Biochemist: The target is a SET domain-containing protein-lysine N-methyltransferase from Verrucomicrobiota: MSKIQKWTAEDFEIRTSTIEGAGMGLFARHAIGKEDTIGYYTGEVITEKEFHDPNRPFSAYVMWVTKDHILVGEGPKANYTRYINHDDEPNAFLVVSSRWKTARFQALRDIEPGEEILFDYGEDYWE

The starting binder is a nanobody: EVQLVESGGGVVQPGGSLRLSCVASRILGKYYISAWYRQTPGNQRDWLATIIGGPFLSYADSVKGRFTVSRDNAKNTVYLQMNSLRPEDTALYYCRDFNSNYWGQGTLVTVSS

Co-folded model of the target and the binder:
């Protein structure tokens, strides 16, 4: 039996971010418990060489997992997590695994319905 | 909107050094991706170096070992230290912010005797 992810796109709302100038943000429709996995960042996987190709279209939706595993949150492979904005006062944090080549968002605290999901990198993530 | 301003370019002899600066108009925090590029007339901008959160740094082969990228988050500034400069390093140098698709205006580096 496959493990069922607790949250899906239907559990969130995309609307104007509470952070001035950040565009759209991701908001909880339901309470989210501390330490819950909110979701995994998904998208096209590219290498550093491909990322810097001058012919490659610009995207602001980029998540570096490793030097040669970069997730671009565009197109049909992307999911709702592309709308999670970065902030210094977060309620979530980014967990990156170079071994599993994943980037996921985990709740730092209980998140109430209607709150915008905001993340920060862990300080020792890149060690 | 983010504005980026490069500075520190100038004329230097081969083997010399320069330090370029790129100042951002607003704080993007410690989680922004910045890069340096250069351009010669008639050519596309060439990637040189990228800095991503904390110690993750990457360099093009043509500059590895000679150029060093760093940043000072308190000053919203990214630096490019260029050592052992060669005539082929003559170019207009740009910084780029990947969070907002903005480029700086460029700063000219001329390496000649």
């Amino acid at each position: 039996m496959s493990k069922i992810q607790k949250w899906t796109a239907e559990d969130f709302e995309i609307r104007t971010s509470t952070i001035e100038g950040a565009g759209m943000g991701l908001f909880a429709r339901h309470a989210i418990g501390k330490e819950d996995t909110i979701g995994y960042y998904t998208g096209e996987v590219i290498t550093e060489k491909e990322f810097h190709d001058p012919n490659r279209p610009f995207s602001a939706y980029v998540m570096w997992v490793t030097k040669d595993h970069i997730l671009v949150g565009e197109g049909p492979k992307a999911n709702y997590t592309r709308y999670i904005n970065h902030d210094d006062e977060p309620n979530a944090f980014l967990v990156v695994s170079s071994r599993w080549k994943t980037a996921r968002f985990q709740a730092l605290r209980d998140i109430e319905p209607g709150e915008e999901i905001l993340f920060d990198y862990g300080e020792d993530y890149w060690e | 909107e983010v504005q980026l301003v490069e500075s520190g370019g100038g004329v230097v002899q081969p083997g010399g050094s320069l330090r370029l600066s790129c100042v951002a108009s607003r704080i993007l925090g410690k989680y922004y991706i910045s890069a340096w590029y250069r351009q010669t007339p008639g050519n596309q901008r060439d990637w040189l170096a990228t800095i991503i959160g904390g110690p993750f740094l990457s360099y093009a082969d043509s500059v590895k070992g000679r150029f060093t990228v760093s940043r000072d988050n308190a000053k919203n500034t990214v630096y490019l230290q260029m050592n052992s400069l060669r005539p082929e390093d003559t170019a207009l140098y740009y910084c780029r912010d990947f969070n907002s698709n903005y480029w700086g205006q460029g700063t000219l580096v001329t390496v000649s005797s």

Where do they meet?

Structural biologist: Binder W47, T50 and S58 hydrogen-bond to a helical patch bearing target E48 and H52. Hydrophobic CDR residues lie against the target's aromatic F51, F58, W64, Y121 and W126. Numbering runs sequentially along each chain, without an antibody scheme. All structures and binding outcomes here are computed predictions, not measurements.

Biochemist: Each mutant faces the best design so far, the incumbent. Binder Y31 rests on target Y121, S58 hydrogen-bonds to target E48, and R96 grazes target F58. Do Y31S, S58M and R96N together leave binding better or worse?

Structural biologist: Far worse, by prediction. No reliable pose emerges. Losing both a ring and a hydrogen bond may be responsible, but the mutations cannot be judged separately.

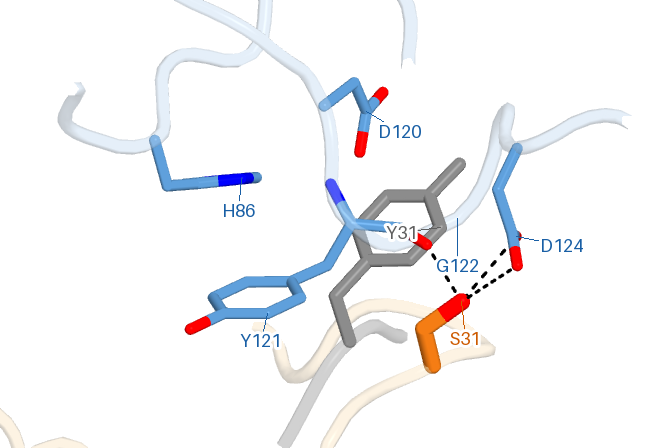
Y31S near target H86, D120 and Y121, with the old side chain gray, the new one orange and target residues blue. Each close-up shows one of several predicted models, with close polar atoms joined by dashes; the text follows the consensus of the predictions, so the two can differ.

Biochemist: In CDR1, neither K30 nor Y32 touches the target steadily. Is K30R with Y32L likely to hurt?

Structural biologist: No, predicted binding stays about the same. R30 brushes target H86, L32 meets target Y121, and binder W47 gains contact with target E48, apparently to little effect. Neither mutation is kept.

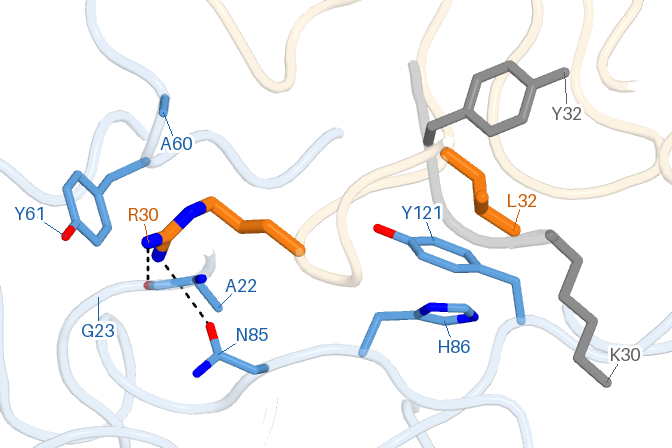
K30R and Y32L near target Y61, H86 and Y121, with the old binder overlaid on the new pose.

Biochemist: Does Y32L alone, replacing that unengaged tyrosine, hurt or help?

Structural biologist: Neither, in the model. Binder W47 again reaches target E48, but L32 makes no lasting contact, which may explain the indifference. The start remains the incumbent.

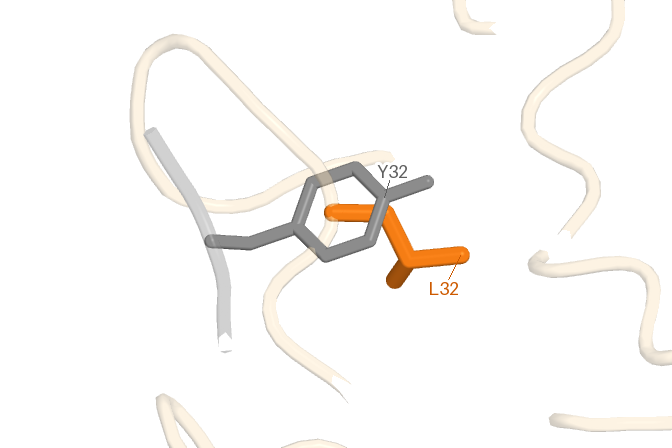
Y32L, with the old binder overlaid on the new pose and no target residue close enough to draw.

Biochemist: Binder Y31 lies on target Y121, and I33 skims target W64. Is binding better or worse with Y31R and I33P?

Structural biologist: Predicted to be worse, with no dependable pose. Arginine may replace the ring poorly, or proline may distort the CDR1 backbone.

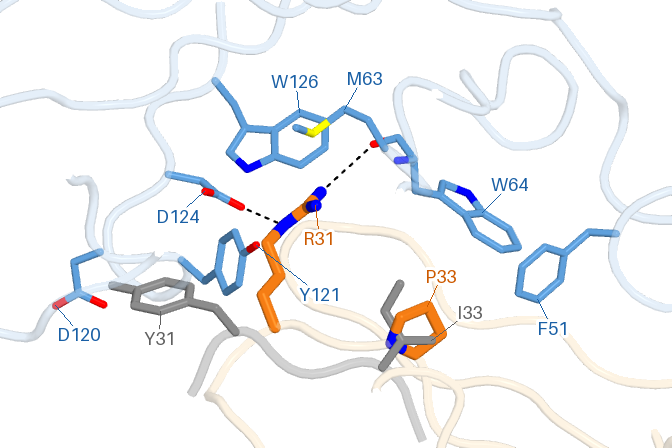
Y31R and I33P near target F51, W64 and Y121.

Biochemist: F98 in CDR3 leans on target F51. Would F98V harm the interaction?

Structural biologist: Yes, it is expected to. The binder can no longer be placed with confidence. Valine is probably too short to replace the contact between rings.

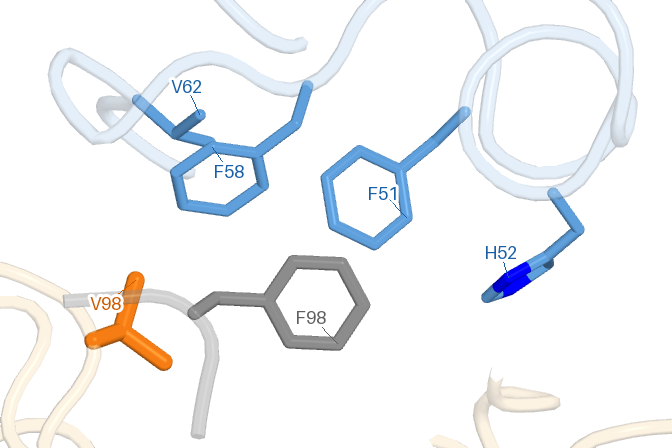
F98V near target F51, H52 and F58.

Biochemist: S58 in CDR2 hydrogen-bonds to target E48. Say whether S58R hurts or helps.

Structural biologist: It helps predicted binding and gives a new incumbent. R58 lies against target E48 and forms a salt bridge with it, so complementary charge is the likely reason. The pose also shifts, pairing binder K30 with target D88 and binder W103 with target P54.

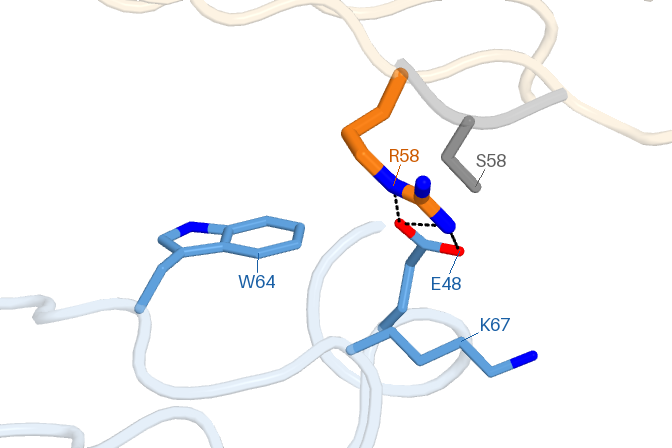
S58R near target E48, W64 and K67.

Biochemist: K30 now has that salt bridge, and P55 in CDR2 sits on target W126. Do K30R and P55S leave binding better or worse?

Structural biologist: Better in the prediction, and both are kept. In a shifted pose, R30 rests on target Y61 and hydrogen-bonds to target N85, while S55 bonds to the backbone of target E123. Binder I33 gains target A60, and binder I52 and F56 gain target Y121. The new hydrogen bonds may seat the loops more snugly, though neither mutation earns the credit alone.

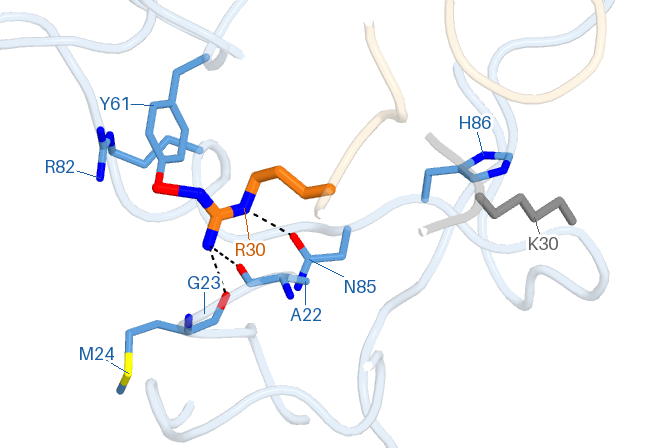
K30R near target Y61, N85 and H86, with the old binder overlaid on the new pose.

Biochemist: I27 in CDR1 has no stable target contact. Is I27D likely to hurt?

Structural biologist: Yes, modelled binding weakens. D27 has no steady partner either, so contacts do not explain the loss.

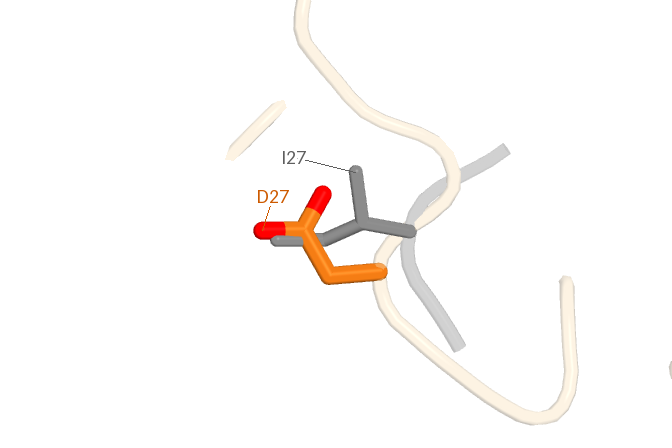
I27D, with the old binder overlaid on the new pose and no target residue within drawing range.

Biochemist: Binder F56 nestles among target W64, Y121, Y125 and W126, and binder F98 touches target F51 and F58. Does F56Y with F98L hurt or help?

Structural biologist: It is predicted to hurt. Y56 retains only target W64 and W126, and L98 only target F51. Binder I33 loses target A60, and binder I52 loses target Y121. Thinner hydrophobic packing is the likely cause, from either mutation or both.

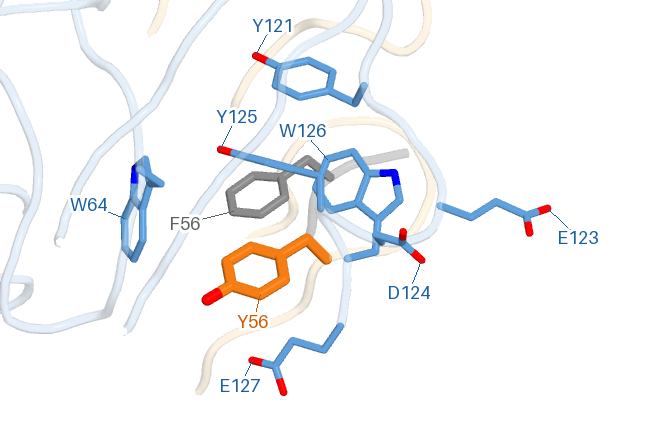
F56Y near target W64, Y121, Y125 and W126.

Biochemist: In CDR2, T50 hydrogen-bonds to target H52, while R58 pairs with target E48 and touches target W126. Better or worse with T50F and R58H?

Structural biologist: Far worse, as computed, and without a trustworthy pose. Phenylalanine adds bulk and lacks the hydroxyl, while histidine is shorter than arginine and mostly neutral, so both polar anchors probably suffer.

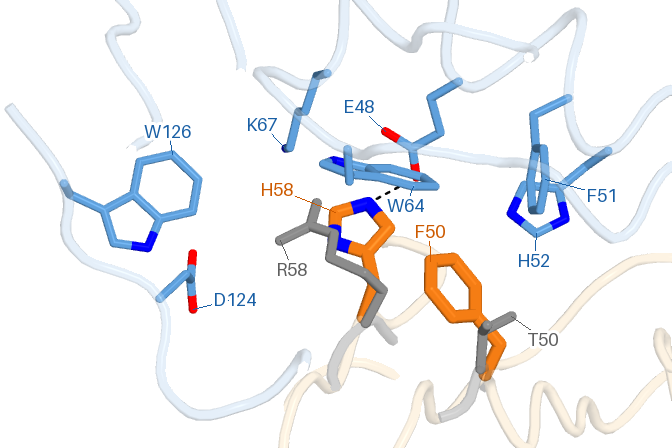
T50F and R58H near target E48, H52 and W64.

Biochemist: Binder F56 occupies its aromatic cluster, and N101 in CDR3 touches target F58. Would F56I with N101F do harm?

Structural biologist: No, expected binding is about equal, so the incumbent stays. I56 keeps only target W64, and F101 still meets target F58. Binder I33 gains target V62 and binder R96 settles against target F58, while binder W47 loses target E48. Gains and losses may cancel.

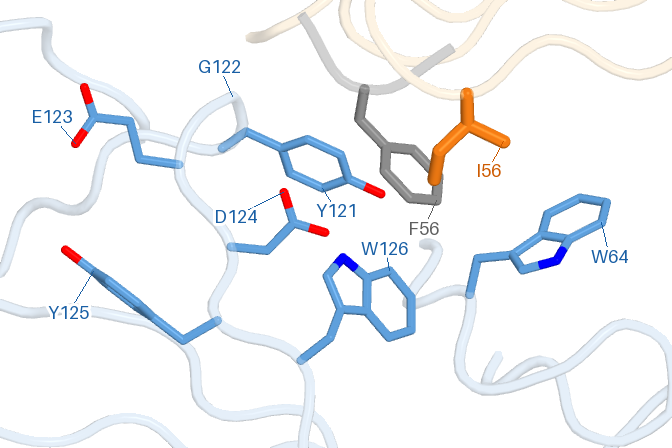
F56I near target W64, Y121 and W126.

Biochemist: Binder Y32 now rests on target H86, G54 grazes target H86, D120 and Y121, and L57 has no steady partner. Do Y32L, G54S and L57I hurt or help?

Structural biologist: They help greatly in the prediction, and all are carried forward. S54 hydrogen-bonds to target D120 and, backbone to backbone, to target Y121. L32 keeps target H86, and I57 remains unengaged. Binder Y31 gains target Y61, while binder F56 loses target W126. The loops may fit better overall, but this mutant cannot show which mutation matters.

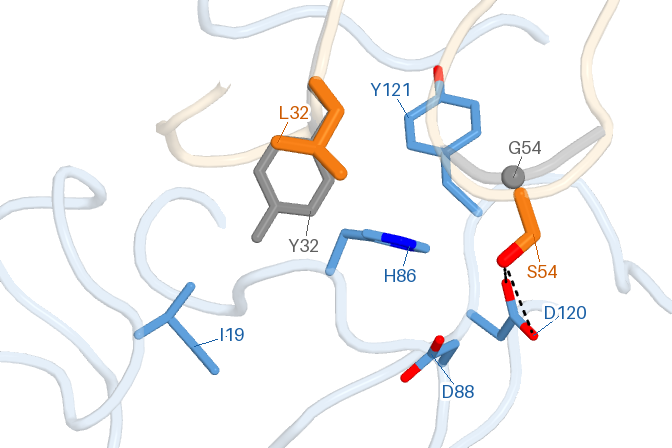
G54S and Y32L near target H86, D120 and Y121.

Biochemist: In CDR1, L28 brushes target G21, I33 touches target A60, and Y31 contacts target A60, Y61, V62, F119 and Y121. Do L28R, Y31I and I33F leave binding better or worse?

Structural biologist: Far worse, by prediction. The pose moves, and although F33 reaches target F51, V62 and Y121, neither R28 nor I31 holds a contact. Binder R30 also loses target A22 and Y61. Removing the well-surrounded tyrosine is a plausible cause, though not an isolated one.

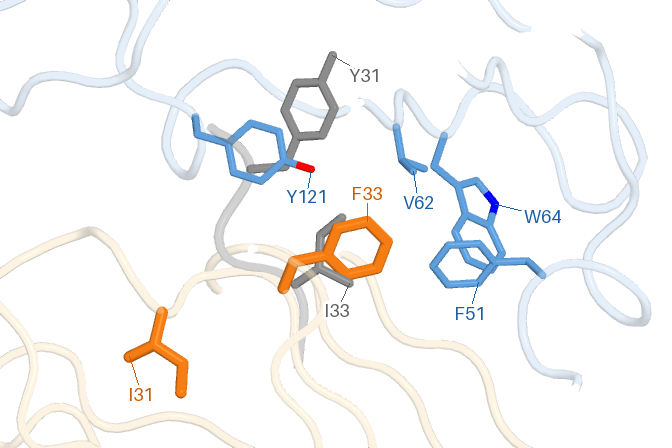
Y31I and I33F near target F51, V62 and Y121, with the old binder overlaid on the new pose.

Biochemist: Binder T50 hydrogen-bonds to target H52. Is T50V likely to hurt?

Structural biologist: Yes, predicted binding falls. V50 lies against target H52 and W64, and binder Q44 gains a hydrogen bond to target N55, but binder R58 loses its salt bridge. Valine nearly matches threonine in shape, which suggests that the hydroxyl matters.

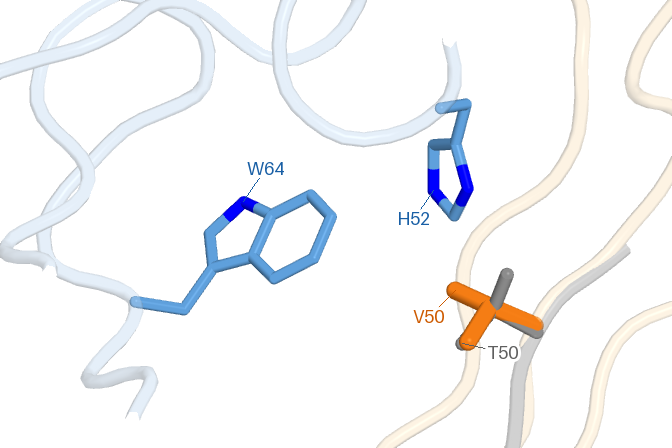
T50V near target H52 and W64.

Biochemist: Binder S54 bonds to target D120 and the backbone of target Y121. Does the reversion S54G hurt or help?

Structural biologist: Neither, as modelled, so S54 stays. Glycine loses the bond to target D120 but keeps the backbone one, and binder R30 gains a bond to the backbone of target R82. The serine side chain therefore seems unnecessary for the earlier large gain.

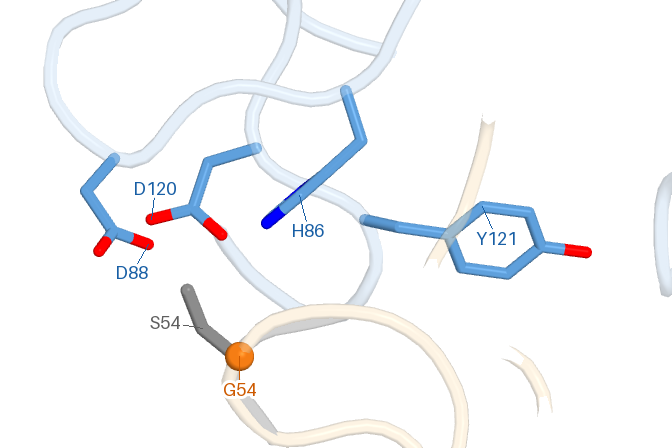
S54G near target H86, D120 and Y121.

Biochemist: G29 in CDR1 skims target E20, G21 and A22, while R96 in CDR3 lightly touches target H52, D53, P54 and R56. Better or worse with G29K and R96G?

Structural biologist: Far worse in the model. K29 meets target I19, and G96 has no lasting contact. Binder Y37 loses its packing against target H52, and binder W103 trades target P54 for target F58. Removing one glycine and adding another may disturb the loops' shapes.

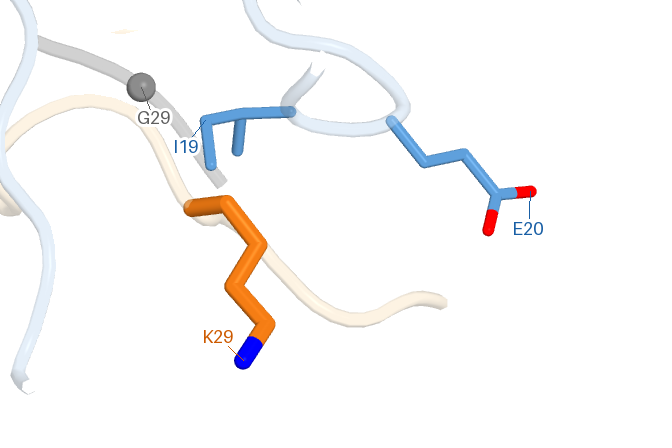
G29K near target I19 and E20, with the old binder overlaid on the new pose.

Biochemist: Binder L32 rests on target H86, G53 grazes target H86 and Y121, and F56 lies against target W64 and Y121. Would L32A, G53S and F56W damage the interaction?

Structural biologist: Yes, severely, by prediction. A32 disengages, S53 brushes target W126, and W56 contacts target W64 and W126. In the altered pose, binder Y31 gains target H86 and W126, while binder R30 gives up target A22 and Y61 for a salt bridge with target D88. The redistributed bulk probably unseats CDR1.

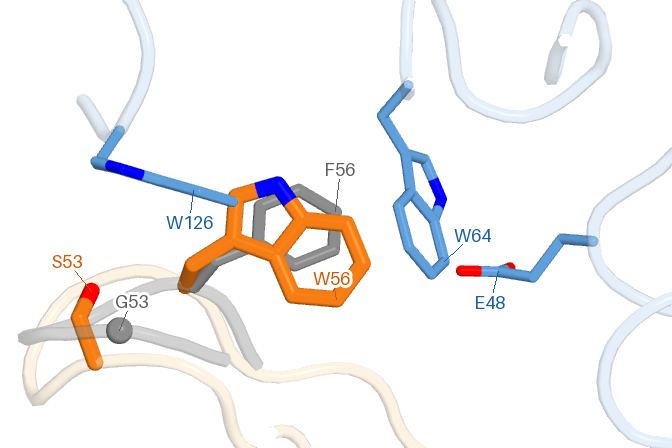
F56W and G53S near target E48, W64 and W126, with the old binder overlaid on the new pose.

Biochemist: Which design is best overall?

Structural biologist: The incumbent carrying K30R, Y32L, G54S, P55S, L57I and S58R. Its interface is confidently modelled, and it is predicted to bind far better than the start: EVQLVESGGGVVQPGGSLRLSCVASRILGRYLISAWYRQTPGNQRDWLATIIGSSFIRYADSVKGRFTVSRDNAKNTVYLQMNSLRPEDTALYYCRDFNSNYWGQGTLVTVSS

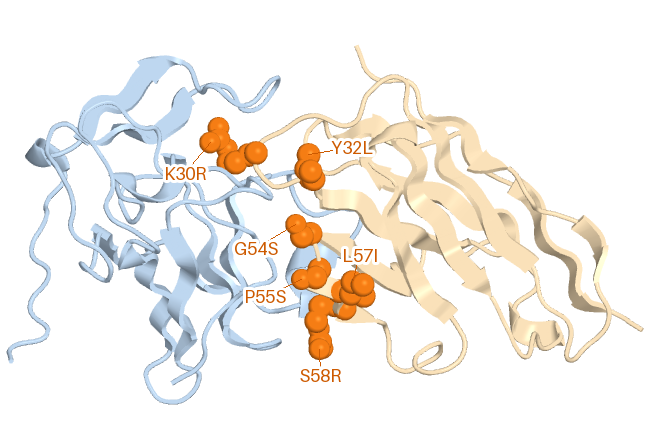
The final complex, with the target pale blue, the binder pale orange and side chains that differ from the start as orange spheres.

Biochemist: What does this target want from a binder?

Structural biologist: The predictions favor polar anchors around hydrophobic packing. Single mutations give the clearest evidence: arginine at binder position 58 for target E48, a small hydroxyl-bearing residue at 50 for target H52, and phenylalanine at 98 for target F51 and F58.

Combined mutations suggest tyrosine at 31 for the patch around target Y61 and Y121, arginine at 30 to hydrogen-bond with target Y61 and N85, and serine at 55 for target E123. Hydrophobic binder I52 and F56 cover target W64 and Y121, binder L32 meets target H86, and framework Y37 and W47 hold target H52. Binder position 54 accepts serine or glycine.

The predictions disfavor removing the hydroxyl at 50, shrinking 98 or putting aspartate at 27. Less certainly, they warn against replacing binder Y31, enlarging binder F56, or changing binder G29 and R96 together, however light their contacts look.